# Designing a minibinder for uracil-DNA glycosylase

The target is uracil-DNA glycosylase.

Target sequence: MCNACERCYLSIANRRIPGGGAGCTPTLRRTIMFVGDTPTITDYKTQTIFNGRSTKIVSQFINDYKLTAWTIKSTLIQCVCAEPTEHYAETCYPNFIATIRKYKPTIIVAVGQFVYQFLKEEKYKSMASVVNKPVRFNDAILIPIYSPAYIMRNKCYSEYVKSFNLISDIFAELCKEYRYYR

Starting binder: SPRRAFRRRDDRDNEEWEERFQSALEKYDELAKKLGDGEVSEEEVEEQREYLREALREFMRHLR

The predicted pose of the binder on its target:
């Protein structure tokens, strides 16, 4: 299949990173999908999502919690761009849906306010009021967490400890439920 | 809305299980804080943790 995309103006720069992850198989349903807003230029150069100055904090927590092998990383806007907009995310949404259909995650982590507000269409709620409150999203559990930029700026890494404890606990229960169907 | 259509399936039963799981999680968080303050026992927290696990299983069972 061709992975090239020409859906929007960002494709002219040709700096797209499709969603994906190492070692995941789409038939297991024992997967966690982390969703950011856009890739960074470092992400593109390394072909690794969540590898920028602040966003690598997400990858560090994924590794520290031993979740790497079960993780799909994606962004709503799959091309490098300076400022995410709802328009770009809407144009790229078929790519995001295709990633979900390919990997069939049971847990989706919305990283930051832009991602949460876009997916749930809830622009009037503060991020503090929604973080760590699991909600349904399609066939998955959606867990909103603070952006890594917010965590780094406010030095509130304890918020990520809370978030990743929750993610890890839900994932452990998920693994019990699907062990038989390996 | 395409976004609304994709995120919703049949959420009537699932909305009940979502709310039960969220409520159980809130109570667990409260008890964990009280354990740190010495106001409740480890047994009380573990009982709520098992209830939380069951609420999660029901939520997952009704996702599809």
């Amino acid at each position: 299949m061709c992975n090239a995309c020409e859906r929007c103006y960002l494709s002219i720069a040709n700096r797209r990173i499709p969603g994906g992850g190492a070692g995941c198989t789409p038939t297991l349903r024992r997967t966690i999908m982390f969703v950011g807003d856009t890739p960074t230029i470092t992400d593109y150069k390394t072909q690794t999502i969540f590898n920028g100055r602040s966003t690598k904090i997400v990858s560090q927590f994924i590794n520290d919690y031993k979740l790497t092998a079960w993780t799909i990383k994606s962004t709503l806007i799959q091309c490098v761009c300076a400022e995410p907009t709802e328009h770009y995310a809407e144009t790229c949404y078929p790519n995001f849906i295709a990633t979900i259909r390919k990997y069939k995650p049971t847990i989706i982590v919305a990283v930051g306010q832009f991602v949460y507000q876009f997916l749930k269409e809830e622009k009037y709620k503060s991020m503090a009021s929604v973080v760590n409150k699991p909600v349904r999203f399609n066939d998955a559990i959606l867990i909103p967490i603070y952006s890594p930029a917010y965590i780094m700026r406010n030095k509130c890494y304890s918020e990520y400890v809370k978030s990743f404890n929750l993610i890890s606990d839900i994932f452990a229960e998920l693994c019990k439920e699907y062990r038989y169907y390996r | 809305s395409p976004r609304r259509a994709f995120r919703r399936r049949d959420d009537r039963d699932n909305e009940e299980w979502e709310e039960r799981f969220q409520s159980a999680l809130e109570k667990y968080d409260e008890l964990a804080k009280k354990l740190g303050d010495g106001e409740v026992s480890e047994e009380e927290v573990e009982e709520q943790r098992e209830y939380l696990r069951e609420a999660l299983r029901e939520f997952m069972r009704h996702l599809r």

All structures and binding effects here are computed predictions, not laboratory measurements.

## The first helix and its loop

Problem: Would the binder mutation F6V be a gain or a loss for predicted binding?

Solution: A loss. Phe6, in the binder's first helix, rests against the target's Ile97, Ile100, Phe137 and Asn138, and its backbone hydrogen-bonds to Asn138. With valine, the binder cannot be placed reliably, perhaps because the short side chain underfills this largely hydrophobic patch. The starting design remains the incumbent.

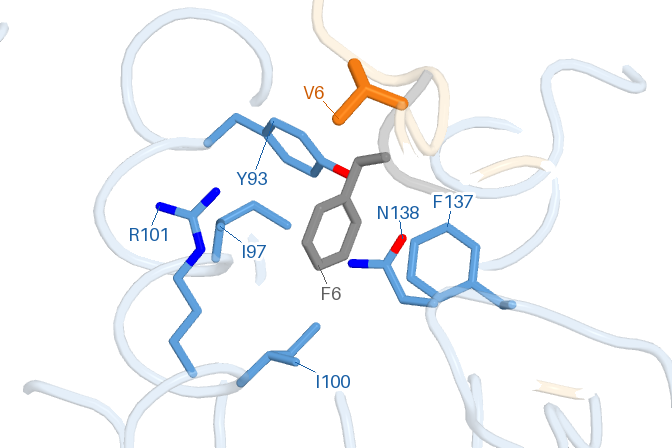
F6V near the target's Ile97, Ile100 and Phe137, with the old side chain gray, the new one orange and target residues blue. Dashes in these pictures mark polar contacts in a single prediction; the text counts only contacts that most of the models share.

Problem: Is R7D+D29F+L63I predicted to harm or help the complex?

Solution: It helps. In the first helix, Arg7 bridges to the target's Glu121 but sits beside the like-charged Lys120. Asp7 instead forms salt bridges with the target's Lys120 and Arg136. The binder's Arg9 takes over the Glu121 bridge, and its Arg8 pairs with the target's Asp139.

In the second helix, Phe29 reaches the target's Leu166, where Asp29 had no lasting partner. In the third, Ile63 keeps the target's Arg136 and Asp139 but loses Ala140 and Ile141. Better charge pairing and added hydrophobic contact may both contribute, though neither is isolated. All three mutations enter the incumbent.

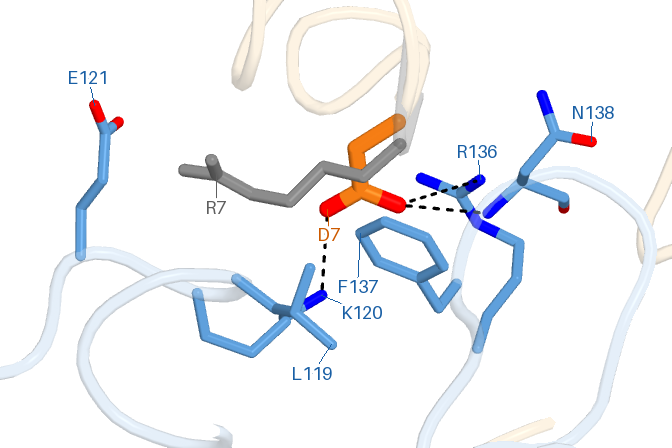
R7D with the target's Lys120, Glu121 and Arg136.

Problem: Determine whether F6P+R9Y+R64L retains, exceeds or falls short of the incumbent's predicted binding.

Solution: It falls far short, with no dependable bound arrangement. Proline removes the binder's Phe6 ring and may distort the first helix. Tyrosine cannot reproduce the salt bridge from the loop's Arg9 to the target's Glu121. The binder's terminal Arg64 only grazes the target, so its replacement seems less important, but the effects cannot be separated.

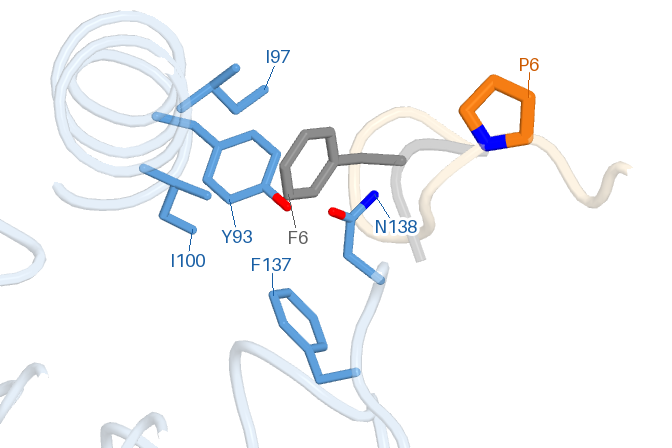
F6P laid onto the earlier design's pose, near the target's Ile97, Ile100 and Phe137.

Problem: Excuse the basic question, but what does D10P do to predicted affinity?

Solution: It reduces it. The binder's Asp10, in the loop, has no persistent partner, and Pro10 merely brushes the target's Arg136. Next door, however, the binder's Arg9 loses its hydrogen bonds to the backbone of the target's Leu119 and Lys120. Proline's rigidity probably reshapes the loop, so Asp10 stays.

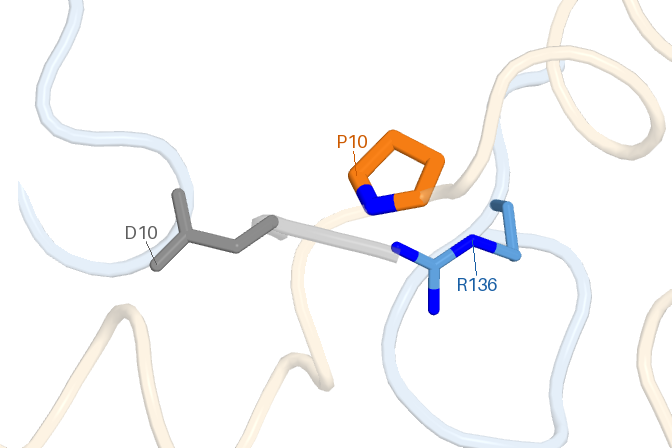
D10P near the target's Arg136, with the old binder laid onto the new pose.

## The second and third helices

Problem: Would M60W be a gain or a loss for modelled binding?

Solution: A gain. Met60, in the binder's third helix, lies against the target's Ile141 and Leu174. Trp60 keeps both and also reaches the target's Thr106. The broad indole ring probably covers this mostly nonpolar surface more fully, and it joins the incumbent.

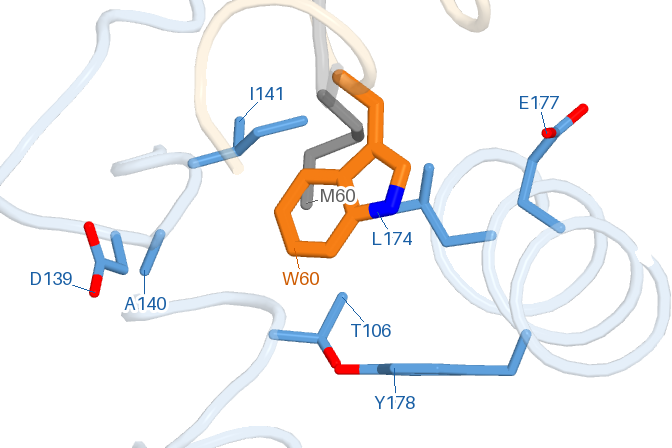
M60W with the target's Thr106, Ile141 and Leu174.

Problem: Is E18Q expected to be harmful or helpful?

Solution: Neither; it is roughly neutral. In the binder's second helix, Glu18 and Gln18 both touch the target's Val135 and hydrogen-bond to its Arg136 backbone. Shape and hydrogen bonding appear to matter more here than charge. The incumbent keeps Glu18.

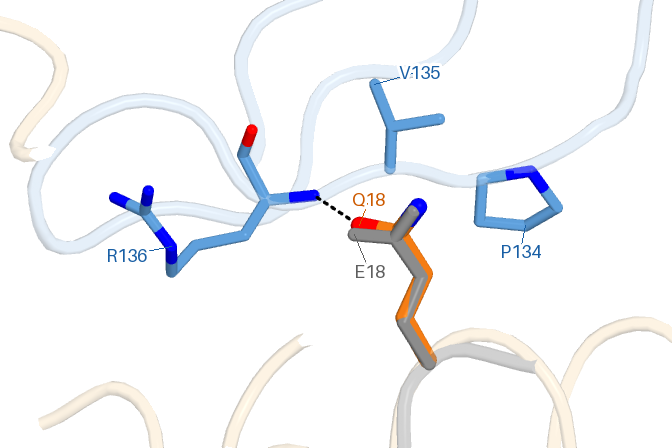
E18Q beside the target's Pro134, Val135 and Arg136.

## Contacts across the three helices

Problem: Does F6H+F29Y+F59L retain, exceed or fall short of the incumbent's computed binding?

Solution: It falls far short, and no trustworthy complex emerges. Histidine is a smaller, more polar ring for the patch around the target's Ile97. Tyrosine adds a hydroxyl where the binder's Phe29 now meets the target's Lys162. Leucine shrinks the third-helix side chain lying against the target's Arg136 and Ile141. Any of these could contribute, and none is kept.

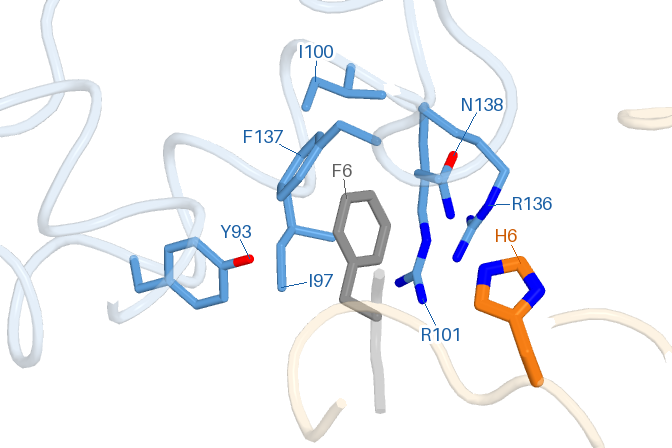
F6H laid onto the earlier design's pose, near the target's Ile97, Ile100 and Phe137.

Problem: What does F6L do to predicted affinity?

Solution: It lowers it. The binder's Leu6 keeps the target's Ile97 but shifts toward Tyr93 and Pro94, leaving Ile100, Phe137 and Asn138. The binder's Asp7 also loses its salt bridge to the target's Lys120. With valine also a loss, hydrophobicity alone seems insufficient, and the phenyl ring's size and shape probably matter. Phe6 stays.

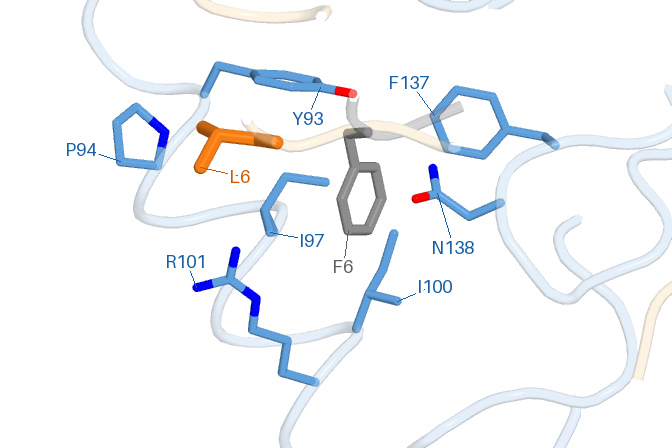
F6L among the target's Tyr93, Pro94, Ile97 and Phe137.

Problem: Would F6V+F21S+L25A be a predicted gain or loss?

Solution: A large loss. The binder's Val6 holds no lasting contact, and its Asp7 loses both salt bridges. In the second helix, Phe21 and Leu25 cover the target's Pro134 and reach its Ile170 and Leu166, respectively. Ser21 keeps only Pro134, while Ala25 just skims the target's Asn132 and Pro134.

Stripping two hydrophobic patches probably loosens the fit. F6V already lost alone in the starting design, so the share of the other mutations is uncertain. The incumbent stands.

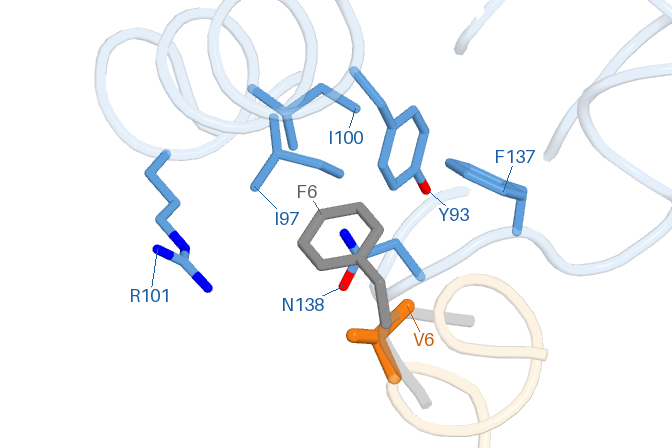
F6V with the target's Ile97, Ile100, Phe137 and Asn138.

Problem: Is I63L harmful or helpful to the modelled complex?

Solution: Neither. Near the end of the binder's third helix, Ile63 now contacts the target's Arg136, Asp139 and Ile141, whereas Leu63 contacts Arg136 and Ala140. Either branched hydrophobe seems adequate, which suggests that L63I was not the main source of the earlier gain. Ile63 remains.

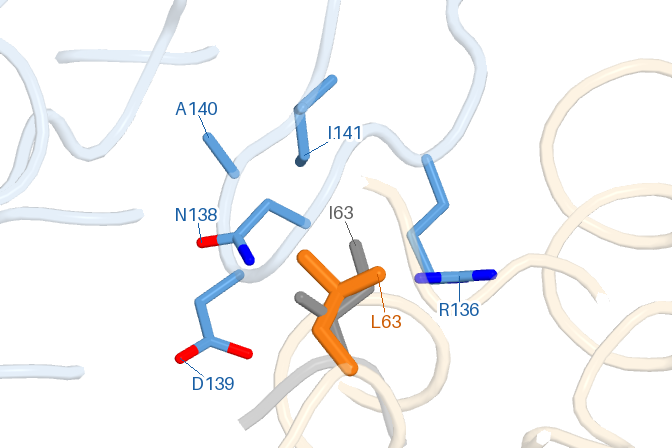
I63L near the target's Arg136, Asp139, Ala140 and Ile141.

Problem: Determine whether E18Y retains, exceeds or falls short of the incumbent's predicted binding.

Solution: It falls far short. The binder's Tyr18 makes only glancing contact with the target's Val135 and Arg136, giving up the hydrogen bond to the Arg136 backbone. The binder's Asp7 also loses its salt bridge to that arginine. Since glutamine is tolerated, the likely trouble is the bulky ring rather than the missing charge. Glu18 stays.

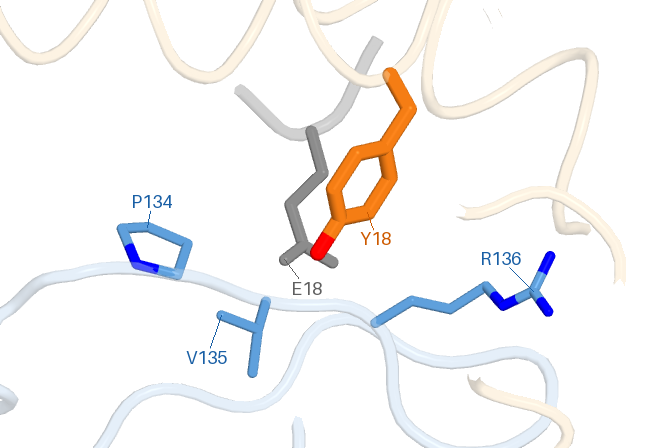
E18Y beside the target's Pro134, Val135 and Arg136.

Problem: What does R3I+R57N+I63W do to expected affinity?

Solution: It reduces it sharply, leaving the binder's placement unresolved. Arg3, in the first helix, forms salt bridges with the target's Glu86, Glu90 and Glu121. Arg57, in the third, does so with its Glu173 and Glu177. Neutral replacements cannot make these pairs, and the binder's Trp63 may crowd the target's Arg136 and Asp139. No single cause is established, and all three are dropped.

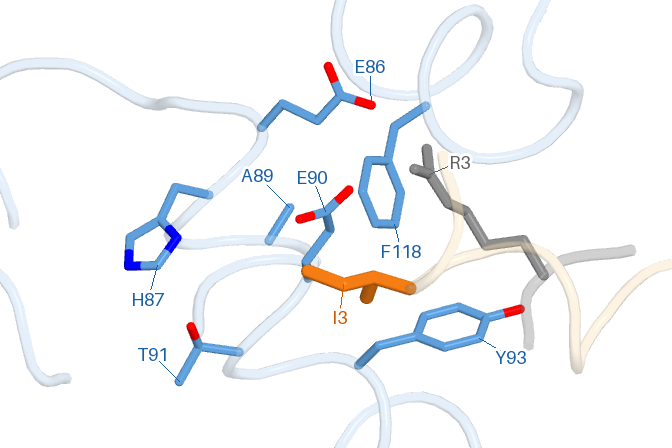
R3I laid onto the earlier design's pose, near the target's Glu86, Glu90, Tyr93 and Phe118.

## Around the target's Pro134, Lys120 and Asp169

Problem: Would Q22H be a gain or a loss for computed binding?

Solution: A loss. Gln22, in the binder's second helix, hydrogen-bonds to the backbone of the target's Pro134. His22 keeps that bond and adds contact with the proline, so the local picture does not explain the result. Farther away, the binder's Arg9 loses its salt bridge to the target's Glu121, which may contribute. Gln22 stays.

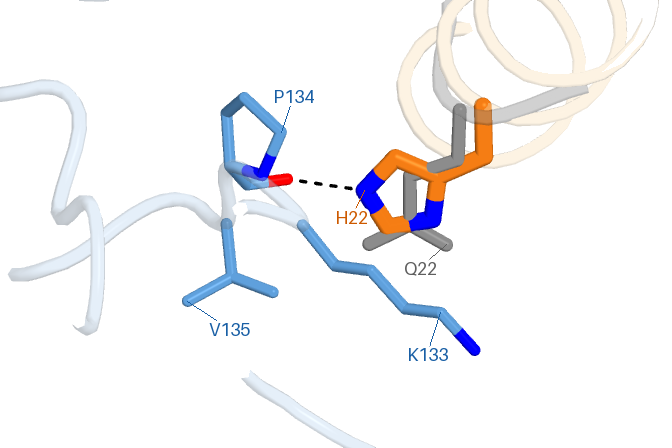
Q22H beside the target's Lys133, Pro134 and Val135.

Problem: Is R9K predicted to harm or help the complex?

Solution: It is roughly neutral. In the binder's loop, Lys9 keeps Arg9's hydrogen bond to the target's Lys120 backbone, but loses the bond to Leu119 and the salt bridge to Glu121. Those two contacts therefore seem dispensable with lysine here, which also weakens the salt-bridge explanation for Q22H. The incumbent keeps Arg9.

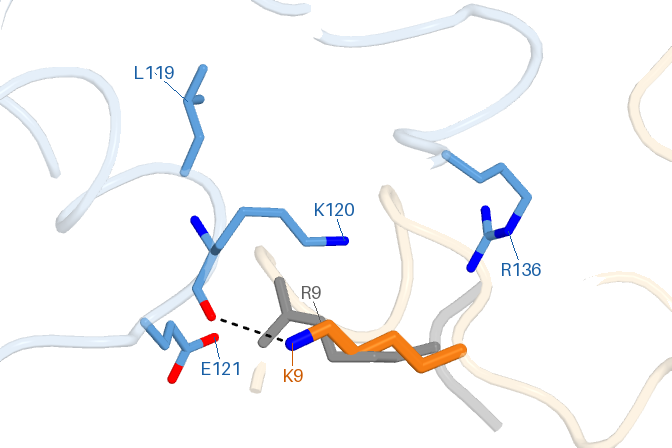
R9K with the target's Leu119, Lys120 and Glu121.

Problem: Does L52A retain, exceed or fall short of the incumbent's modelled binding?

Solution: It exceeds it. Neither Leu52 nor Ala52, in the binder's third helix, makes sustained contact with the target. Elsewhere, the binder's Phe29 regains the target's Leu166, and its Arg49 forms a salt bridge with the target's Asp169. The smaller, helix-friendly alanine may let the helices settle differently, though that is an inference. The mutation is kept.

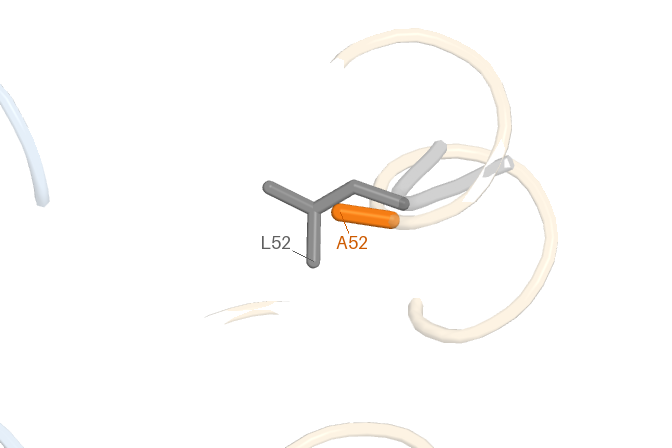
L52A, with no target residue close enough to be drawn.

## The complete interface

The best design carries R7D+D29F+L52A+M60W+L63I. It is predicted to bind far better than the starting design, with a confidently modelled interface.

Final binder: SPRRAFDRRDDRDNEEWEERFQSALEKYFELAKKLGDGEVSEEEVEEQREYAREALREFWRHIR

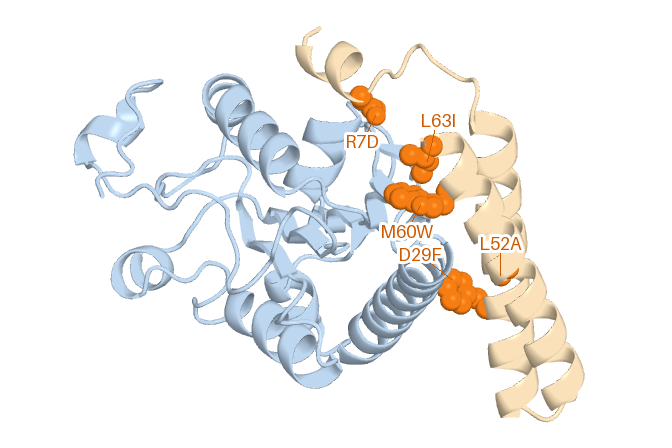
The whole final complex, with the target pale blue, the binder pale orange and side chains that differ from the start as orange spheres.

The predictions favor large hydrophobic side chains at the binder's main contact sites. Phe6 suits the target's Ile97, Ile100 and Phe137, and Trp60 suits its Ile141 and Leu174. The binder's Phe21, Leu25, Phe29, Leu56 and Phe59 extend this coverage, though their individual contributions are not isolated. Binder position 63 accepts isoleucine or leucine, while position 52 does better with alanine than leucine.

Among polar contacts, the favored design puts Asp7 between the target's Lys120 and Arg136, and arginines at binder positions 3, 49, 53, 57 and 61 opposite acidic residues. Binder position 9 accepts arginine or lysine. Position 18 takes glutamate or glutamine, which hydrogen-bond to the target's backbone, and position 22 prefers glutamine to histidine.

The predictions argue against smaller side chains at binder position 6, proline at position 10, tyrosine at position 18, and combinations that strip away several hydrophobic contacts or salt bridges at once.